Target, the phage tail assembly chaperone-like domain-containing protein from Desulfovibrio: MSCHVLCNAAGDIEMWDAQPFPGSTLVDYEVVRGWDGKPYKAGEEPPRPVEAFFEALRASRDARLAATDKYMLADYPISEDNLALVKEYRAALRDLPEQPGAPWDGGGEVTPWPIMPEV

Starting binder, a nanobody (VHH): QVQLVESGGGLVQPGGSLRLSCAASGMYFKAFIMYWVRQPPGKGLEWVSGIAPGGGLTIYADSVEGRFTIIRDNDKKMVYLQMTSLKTEDTAVYYCAKGGSASSEYGFDYEGQGTQVTVSS

Folding the sequences together gives this model.
């Protein structure tokens, strides 16, 4: 496969397209986006750091759990209805690493975080 | 208790369109990834599509990419599957599912009876 690319002075791909455009050069490869959103020559994209992304996901998930620990205290002033919402939120957080597609971006903006209930 | 009630299935010709609906209750809907899954006749359950709690991430099985669209409405606690360009291989019972830990094999829970989609000439 082939496409047209424009590279910076360091050789990094900045733009690409199937059709020629001003300043572009025809190349004999396809361009793909890596997991980091950056363009690469197909086959040279960096491997997805799945293990590291799971570690980051779990750490960020644990921080979100900890932010709700106060609601679990026996004397915390929270309604029974709101406590139930918080418990479901916490359960969804605990289950997140087991969902199809995990670990996404390791706890970033792509990660499908549960929405914290308003209590 | 959690209830997921599917509807909108029916008999359509190849190339036709349907919109499935799922009404959720008994749960904090915004906590969960929501999925559509299906069971073709005589086969196991297969994953179709998923949508993040905020609606920003949608994902699709390769076999339906470009033809199906998953939508959620958090205010109404609804999930939809807009199906177009239907094929005979899309014939199945379709289930709405929430993310969860119930089965480690799938990573999601389904509770409803499903809705039958039949694509036939």
């Amino acid at each position: 496969m082939s496409c047209h690319v424009l590279c910076n002075a360091a050789g990094d791909i900045e733009m690409w397209d199937a059709q020629p455009f001003p300043g572009s050069t025809l190349v004999d490869y396809e361009v793909v986006r890596g997991w980091d959103g950056k363009p690469y020559k197909a086959g040279e994209e960096p491997p997805r750091p799945v293990e590291a992304f799971f570690e980051a996901l779990r750490a960020s998930r644990d921080a979100r759990l900890a932010a709700t620990d106060k609601y679990m205290l026996a004397d915390y002033p929270i309604s029974e209805d709101n406590l139930a919402l918080v418990k479901e939120y916490r359960a969804a957080l605990r289950d997140l690493p087991e969902q199809p597609g995990a670990p996404w971006d390791g706890g970033g903006e792509v990660t499908p975080w549960p929405i914290m209930p308003e209590v | 208790q959690v209830q997921l009630v599917e509807s909108g299935g029916g008999l359509v010709q190849p190339g036709g369109s349907l919109r499935l609906s799922c009404a959720a209750s008994g749960m904090y809907f915004k906590a969960f990834i929501m999925y559509w899954v299906r069971q073709p006749p005589g086969k196991g359950l297969e994953w179709v599509s998923g949508i993040a709690p905020g609606g920003g991430l949608t994902i699709y099985a390769d076999s339906v990419e470009g033809r199906f669209t998953i939508i959620r409405d958090n205010d109404k606690k609804m999930v939809y599957l807009q199906m177009t360009s239907l094929k005979t291989e899309d014939t199945a019972v379709y289930y709405c599912a929430k993310g969860g830990s119930a089965s480690s094999e799938y990573g999601f829970d389904y509770e409803g009876q499903g809705t039958q989609v039949t694509v036939s000439s």

The site on the target combines a helical stretch, from Leu85 to Glu98, with loop residues from Gln99 to Pro117. Numbering runs sequentially along each chain and follows no antibody scheme. All structures and outcomes here come from computation, not from measurement. Each candidate adds one binder mutation to the template, meaning the best design so far.

## Candidate 1

Q: Binder Pro53 rests against target Pro112, Trp113, Pro114 and Ile115. What does p.Pro53His do?

A: It brings a large predicted loss and is set aside. No reliable pose emerges; the compact proline ring probably fits this loop in a way that the bulkier, polar histidine cannot.

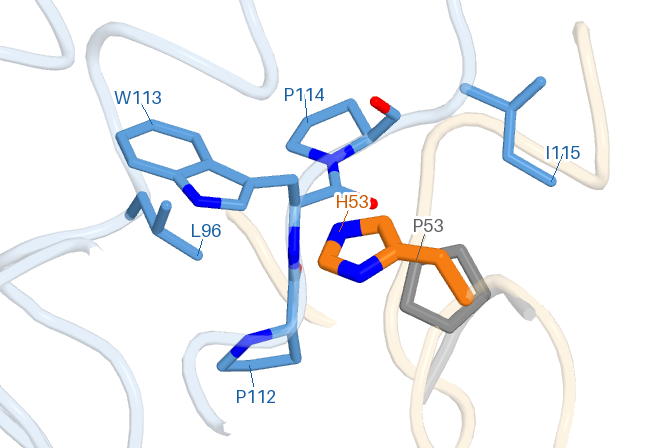
p.Pro53His laid onto the template's pose near target Pro112 to Ile115, with the old side chain gray, the new one orange and target residues blue. Here and below, any dashes link polar atoms that lie close in one sampled model; the description keeps to bonds found in a majority of the models.

## Candidate 2

Q: Binder Tyr28 contacts target Leu85, Glu88, Tyr89 and Pro117, with hydrogen bonds to Glu88 and the Ile115 backbone. How does p.Tyr28Val fare?

A: It underperforms in silico, so tyrosine stays. The variant cannot be placed with confidence, but valine is presumably too short to span the target's helix and loop.

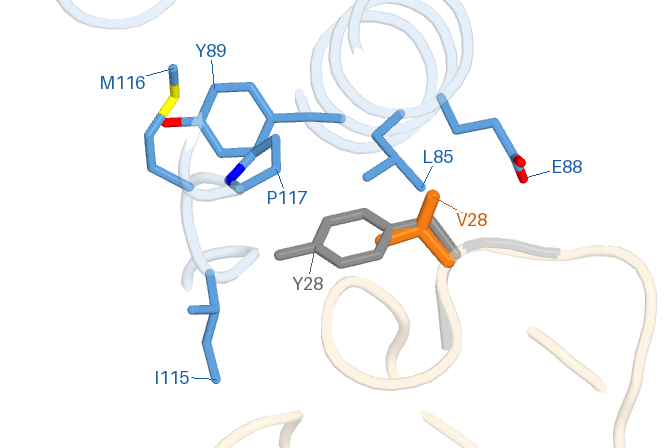
p.Tyr28Val laid onto the template's pose near target Leu85, Glu88, Ile115 and Pro117.

## Candidate 3

Q: Binder Gly56 has no consistent contact with the target. What follows from p.Gly56His?

A: The modelled interface improves, and this becomes the template. His56 meets target Val110 and hydrogen-bonds to the backbone of Glu109 and Val110, while binder Ser101 loses its hydrogen bonds to target Asp95. The benefit may come from replacing a flexible glycine rather than from the new bonds themselves.

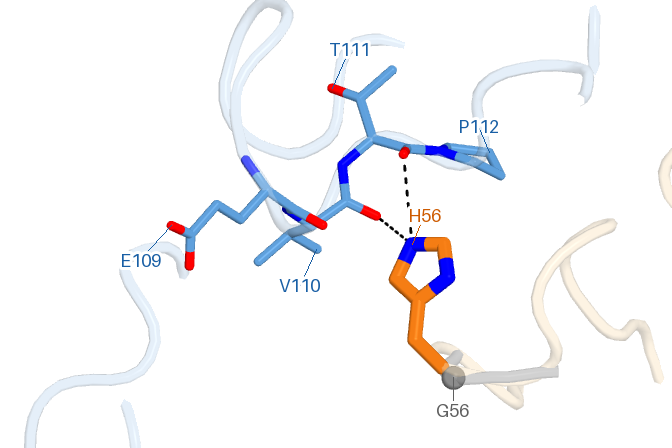
p.Gly56His beside target Glu109, Val110, Thr111 and Pro112.

## Candidate 4

Q: Binder Ala102 only grazes target Asp95 and Glu98. What is the effect of p.Ala102Ser?

A: It is predicted to be neutral and is not kept. Ser102 makes no lasting target contact, so its hydroxyl apparently finds no partner there.

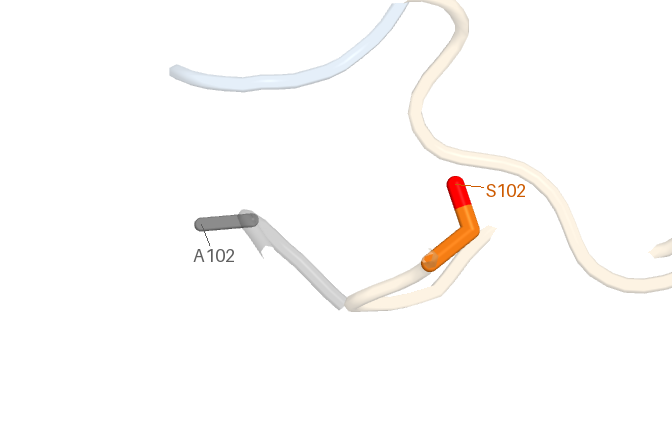
p.Ala102Ser with the template laid onto the new pose and no target residue close enough to draw.

## Candidate 5

Q: Binder Ala52 sits against target Pro112. What happens with p.Ala52Leu?

A: The candidate roughly ties in silico, and the template stands. The binder adopts a different pose, however, with Leu52 against target Phe53. The tie therefore does not show that leucine fits the original site, where it may lack room.

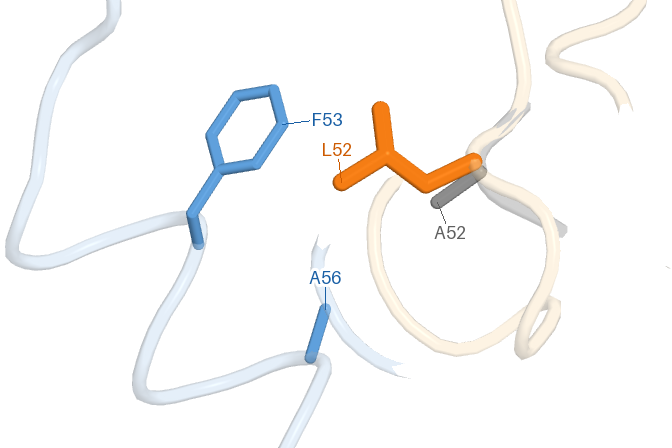
p.Ala52Leu near target Phe53 and Ala56, with the template laid onto the new pose.

## Candidate 6

Q: Binder Phe32 leans on Ala92 in the target helix. How does p.Phe32Tyr compare?

A: It outperforms the template in silico and is carried forward. Tyr32 hydrogen-bonds to target Glu88, which suggests that the added hydroxyl suits this acidic spot while the aromatic ring is preserved.

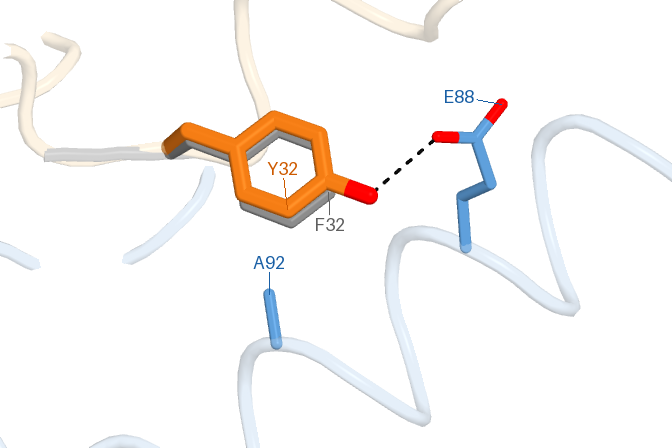
p.Phe32Tyr beside target Glu88 and Ala92.

## Candidate 7

Q: Binder Tyr28 now lies against target Leu85, Glu88, Ile115 and Pro117, with its hydrogen bonds as before. What does p.Tyr28His change?

A: The result is a predicted loss, leaving the template as it is. His28 keeps the hydrogen bonds but packs against target Tyr89 in place of Ile115, and binder Tyr32 gains contact with target Ala92. The smaller, more polar ring likely covers this hydrophobic patch less well.

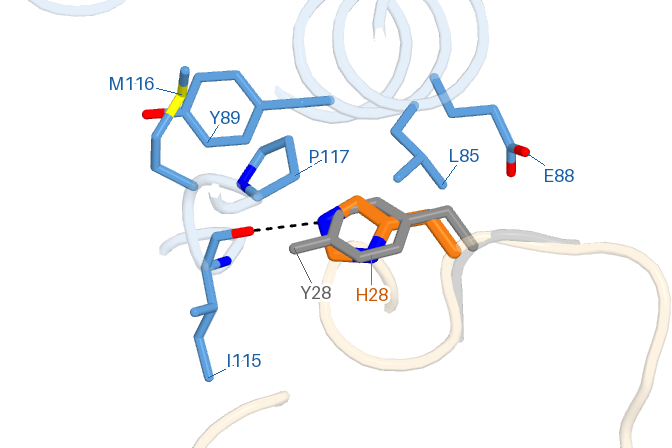
p.Tyr28His among target Leu85, Glu88, Tyr89, Ile115 and Pro117.

## Candidate 8

Q: Binder Met27 just brushes target Glu88. What comes of p.Met27Phe?

A: It is predicted to be deleterious, so methionine remains. Phe27 is similarly marginal to target Glu88, and binder Tyr32 picks up target Ala92. These contacts do not explain the loss.

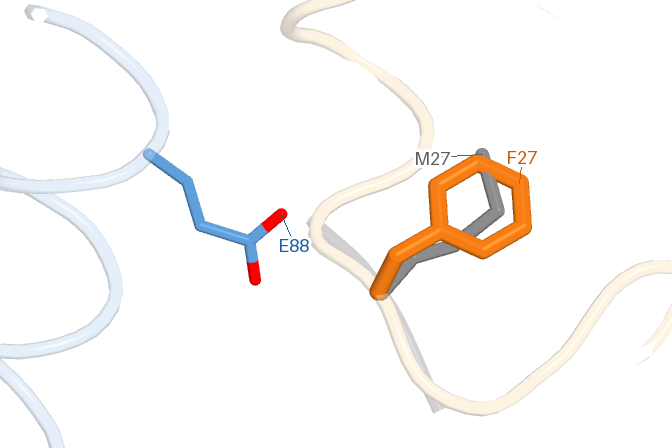
p.Met27Phe near target Glu88.

## Candidate 9

Q: Binder Pro53 lies along the target loop from Pro112 to Ile115. How does p.Pro53Met fare?

A: The modelled interface deteriorates sharply, and the mutation is dropped. With no dependable pose, the reason is an inference: hydrophobicity alone seems not to replace proline's shape and backbone rigidity.

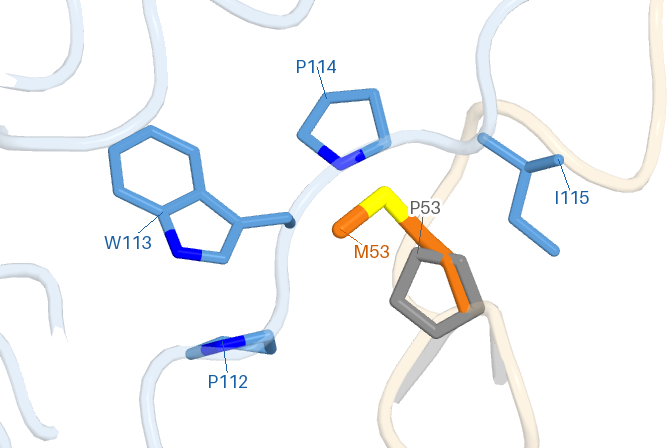
p.Pro53Met laid onto the template's pose near target Pro112 to Ile115.

## Candidate 10

Q: Binder Tyr28 bridges target Leu85 and Glu88 in the helix and Ile115 and Pro117 in the loop. What does p.Tyr28Ala do?

A: It underperforms by a wide margin in silico and is discarded. Ala28 retains only its backbone hydrogen bond and packing with target Glu88, although binder Tyr32 gains target Ala92. Losing the ring's reach across the patch is the likely cost.

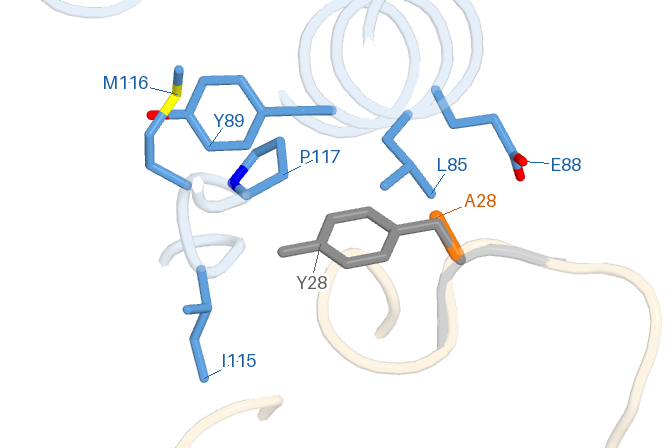
p.Tyr28Ala with target Leu85, Glu88, Ile115 and Pro117.

## Candidate 11

Q: Binder Tyr28 touches acidic Glu88 on the target as well as its hydrophobic neighbors. What follows from p.Tyr28Arg?

A: A large predicted loss follows, and the template is unchanged. No trustworthy pose is found. Any attraction to target Glu88 apparently cannot make up for exchanging an aromatic ring for a flexible, charged chain.

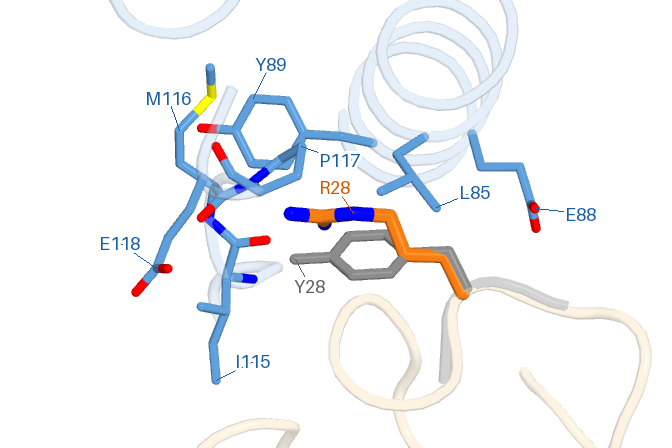
p.Tyr28Arg laid onto the template's pose near target Leu85, Glu88, Ile115, Pro117 and Glu118.

## Candidate 12

Q: Binder His56 contacts target Val110 and, in this template, hydrogen-bonds to the backbone from Glu109 to Thr111. What is the effect of p.His56Leu?

A: The prediction is essentially unchanged, and histidine stays. Leu56 holds no stable target contact, so histidine's bonds seem dispensable. Either residue may restrain the binder loop more than glycine does.

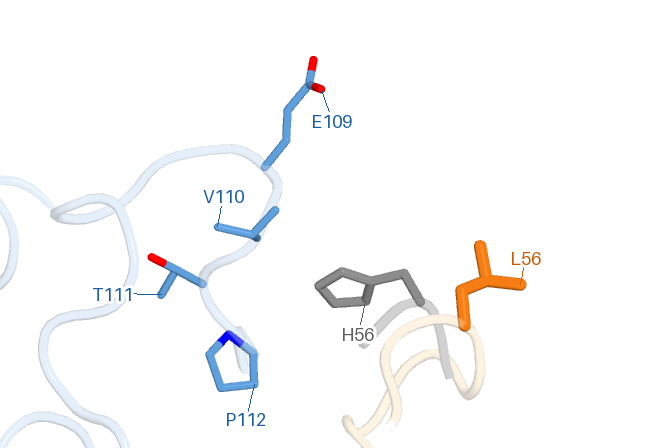
p.His56Leu beside target Glu109 to Pro112.

## Candidate 13

Q: Binder Gly54 scarcely reaches target Ile115. What happens with p.Gly54Asp?

A: A large predicted gain makes this the new template. Asp54 packs against target Ile115, while binder His56 loses its bond to the target Thr111 backbone. Added packing or a steadier loop may contribute, but the contacts do not fully explain a gain this large.

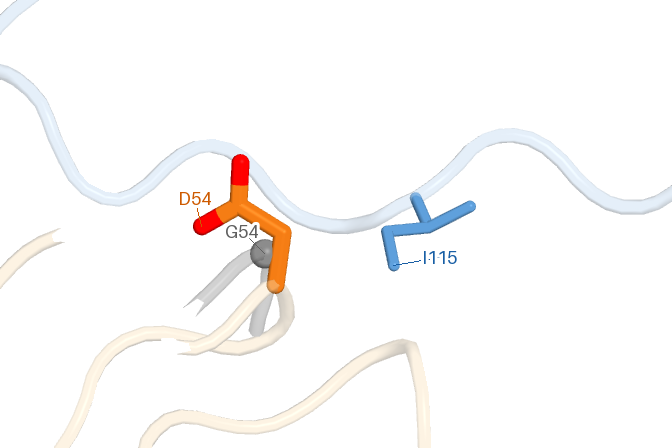
p.Gly54Asp beside target Ile115.

## Candidate 14

Q: Next door, binder Pro53 still contacts target Pro112 to Ile115. How does p.Pro53Asp compare?

A: It is predicted to be strongly deleterious, so proline is retained. The pose is uncertain, but aspartate would remove the ring and put a charge against a largely nonpolar surface.

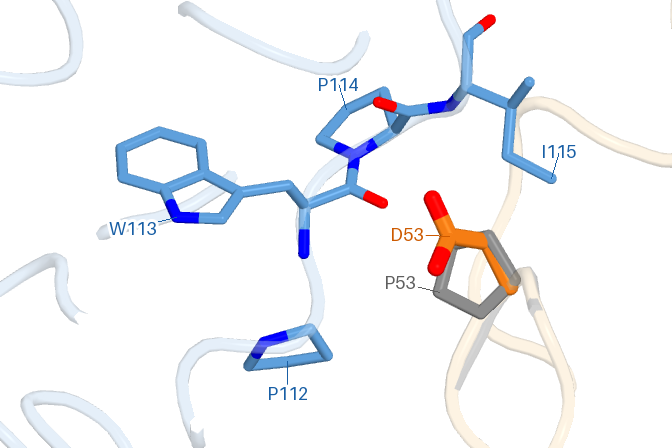
p.Pro53Asp laid onto the template's pose near target Pro112 to Ile115.

## Candidate 15

Q: The small binder residue Ala52 touches target Pro112. What comes of p.Ala52Ile?

A: The modelled interface deteriorates greatly, and alanine stays. Ile52 still touches target Pro112, and binder Tyr28 gains packing with target Tyr89 and Ile115. However, binder Ile33 loses target Gln99 and Trp104, and binder Tyr35 loses its hydrogen bond to Gln99. The extra bulk probably pushes this neighboring region apart.

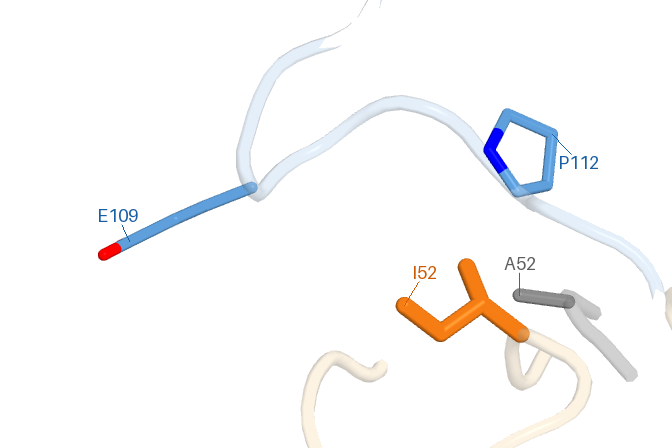
p.Ala52Ile near target Glu109 and Pro112.

## Candidate 16

Q: Binder Lys30 packs against target Ile115, and their backbones share a hydrogen bond. What does p.Lys30Leu do?

A: It is predicted to be beneficial and is adopted. Leu30 keeps these interactions, and binder Tyr28 regains packing with target Ile115. An uncharged, hydrophobic side chain plausibly suits that isoleucine better.

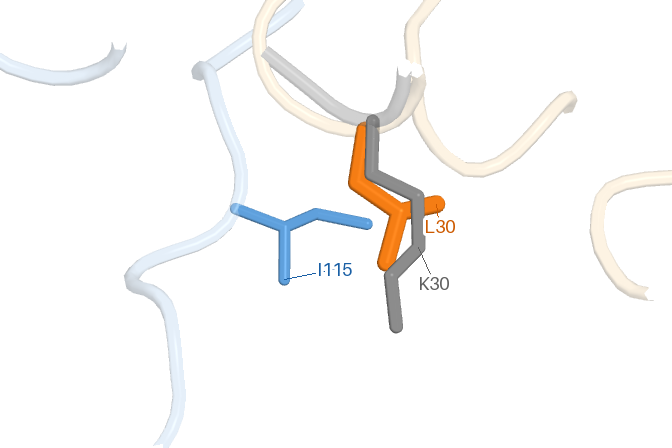
p.Lys30Leu beside target Ile115.

## The final design and what the target wants

The best design combines p.Lys30Leu, p.Phe32Tyr, p.Gly54Asp and p.Gly56His. It far outperforms the starting binder in silico, and its interface is predicted with confidence.

Final sequence: QVQLVESGGGLVQPGGSLRLSCAASGMYFLAYIMYWVRQPPGKGLEWVSGIAPDGHLTIYADSVEGRFTIIRDNDKKMVYLQMTSLKTEDTAVYYCAKGGSASSEYGFDYEGQGTQVTVSS

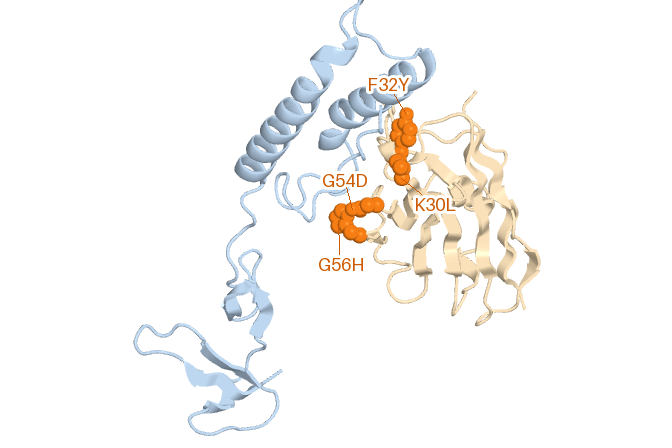
The whole final complex, with the target pale blue, the binder pale orange and side chains that differ from the start as orange spheres.

The predictions favor a binder anchored by Tyr28, whose ring spans the target's helix and loop, and Pro53, which fits against target Pro112 to Ile115. Every replacement tried at either position underperforms. Near target Ile115 they favor hydrophobic leucine at binder position 30 and aspartate over glycine at 54. Position 32 prefers tyrosine, with a hydroxyl for target Glu88. At 56, histidine outperforms glycine, and leucine does about as well as histidine.

Binder Ile33, Tyr35 and Leu57 also contact the target loop, and the backbones of binder Gly100 and Gly107 bond to target Gln99, although no candidate tests these positions.

The predictions argue against smaller or charged residues at binder position 28, replacing proline at 53, and phenylalanine at 27. They also favor keeping position 52 small, since the larger side chains tried there either change the pose or disrupt neighboring contacts.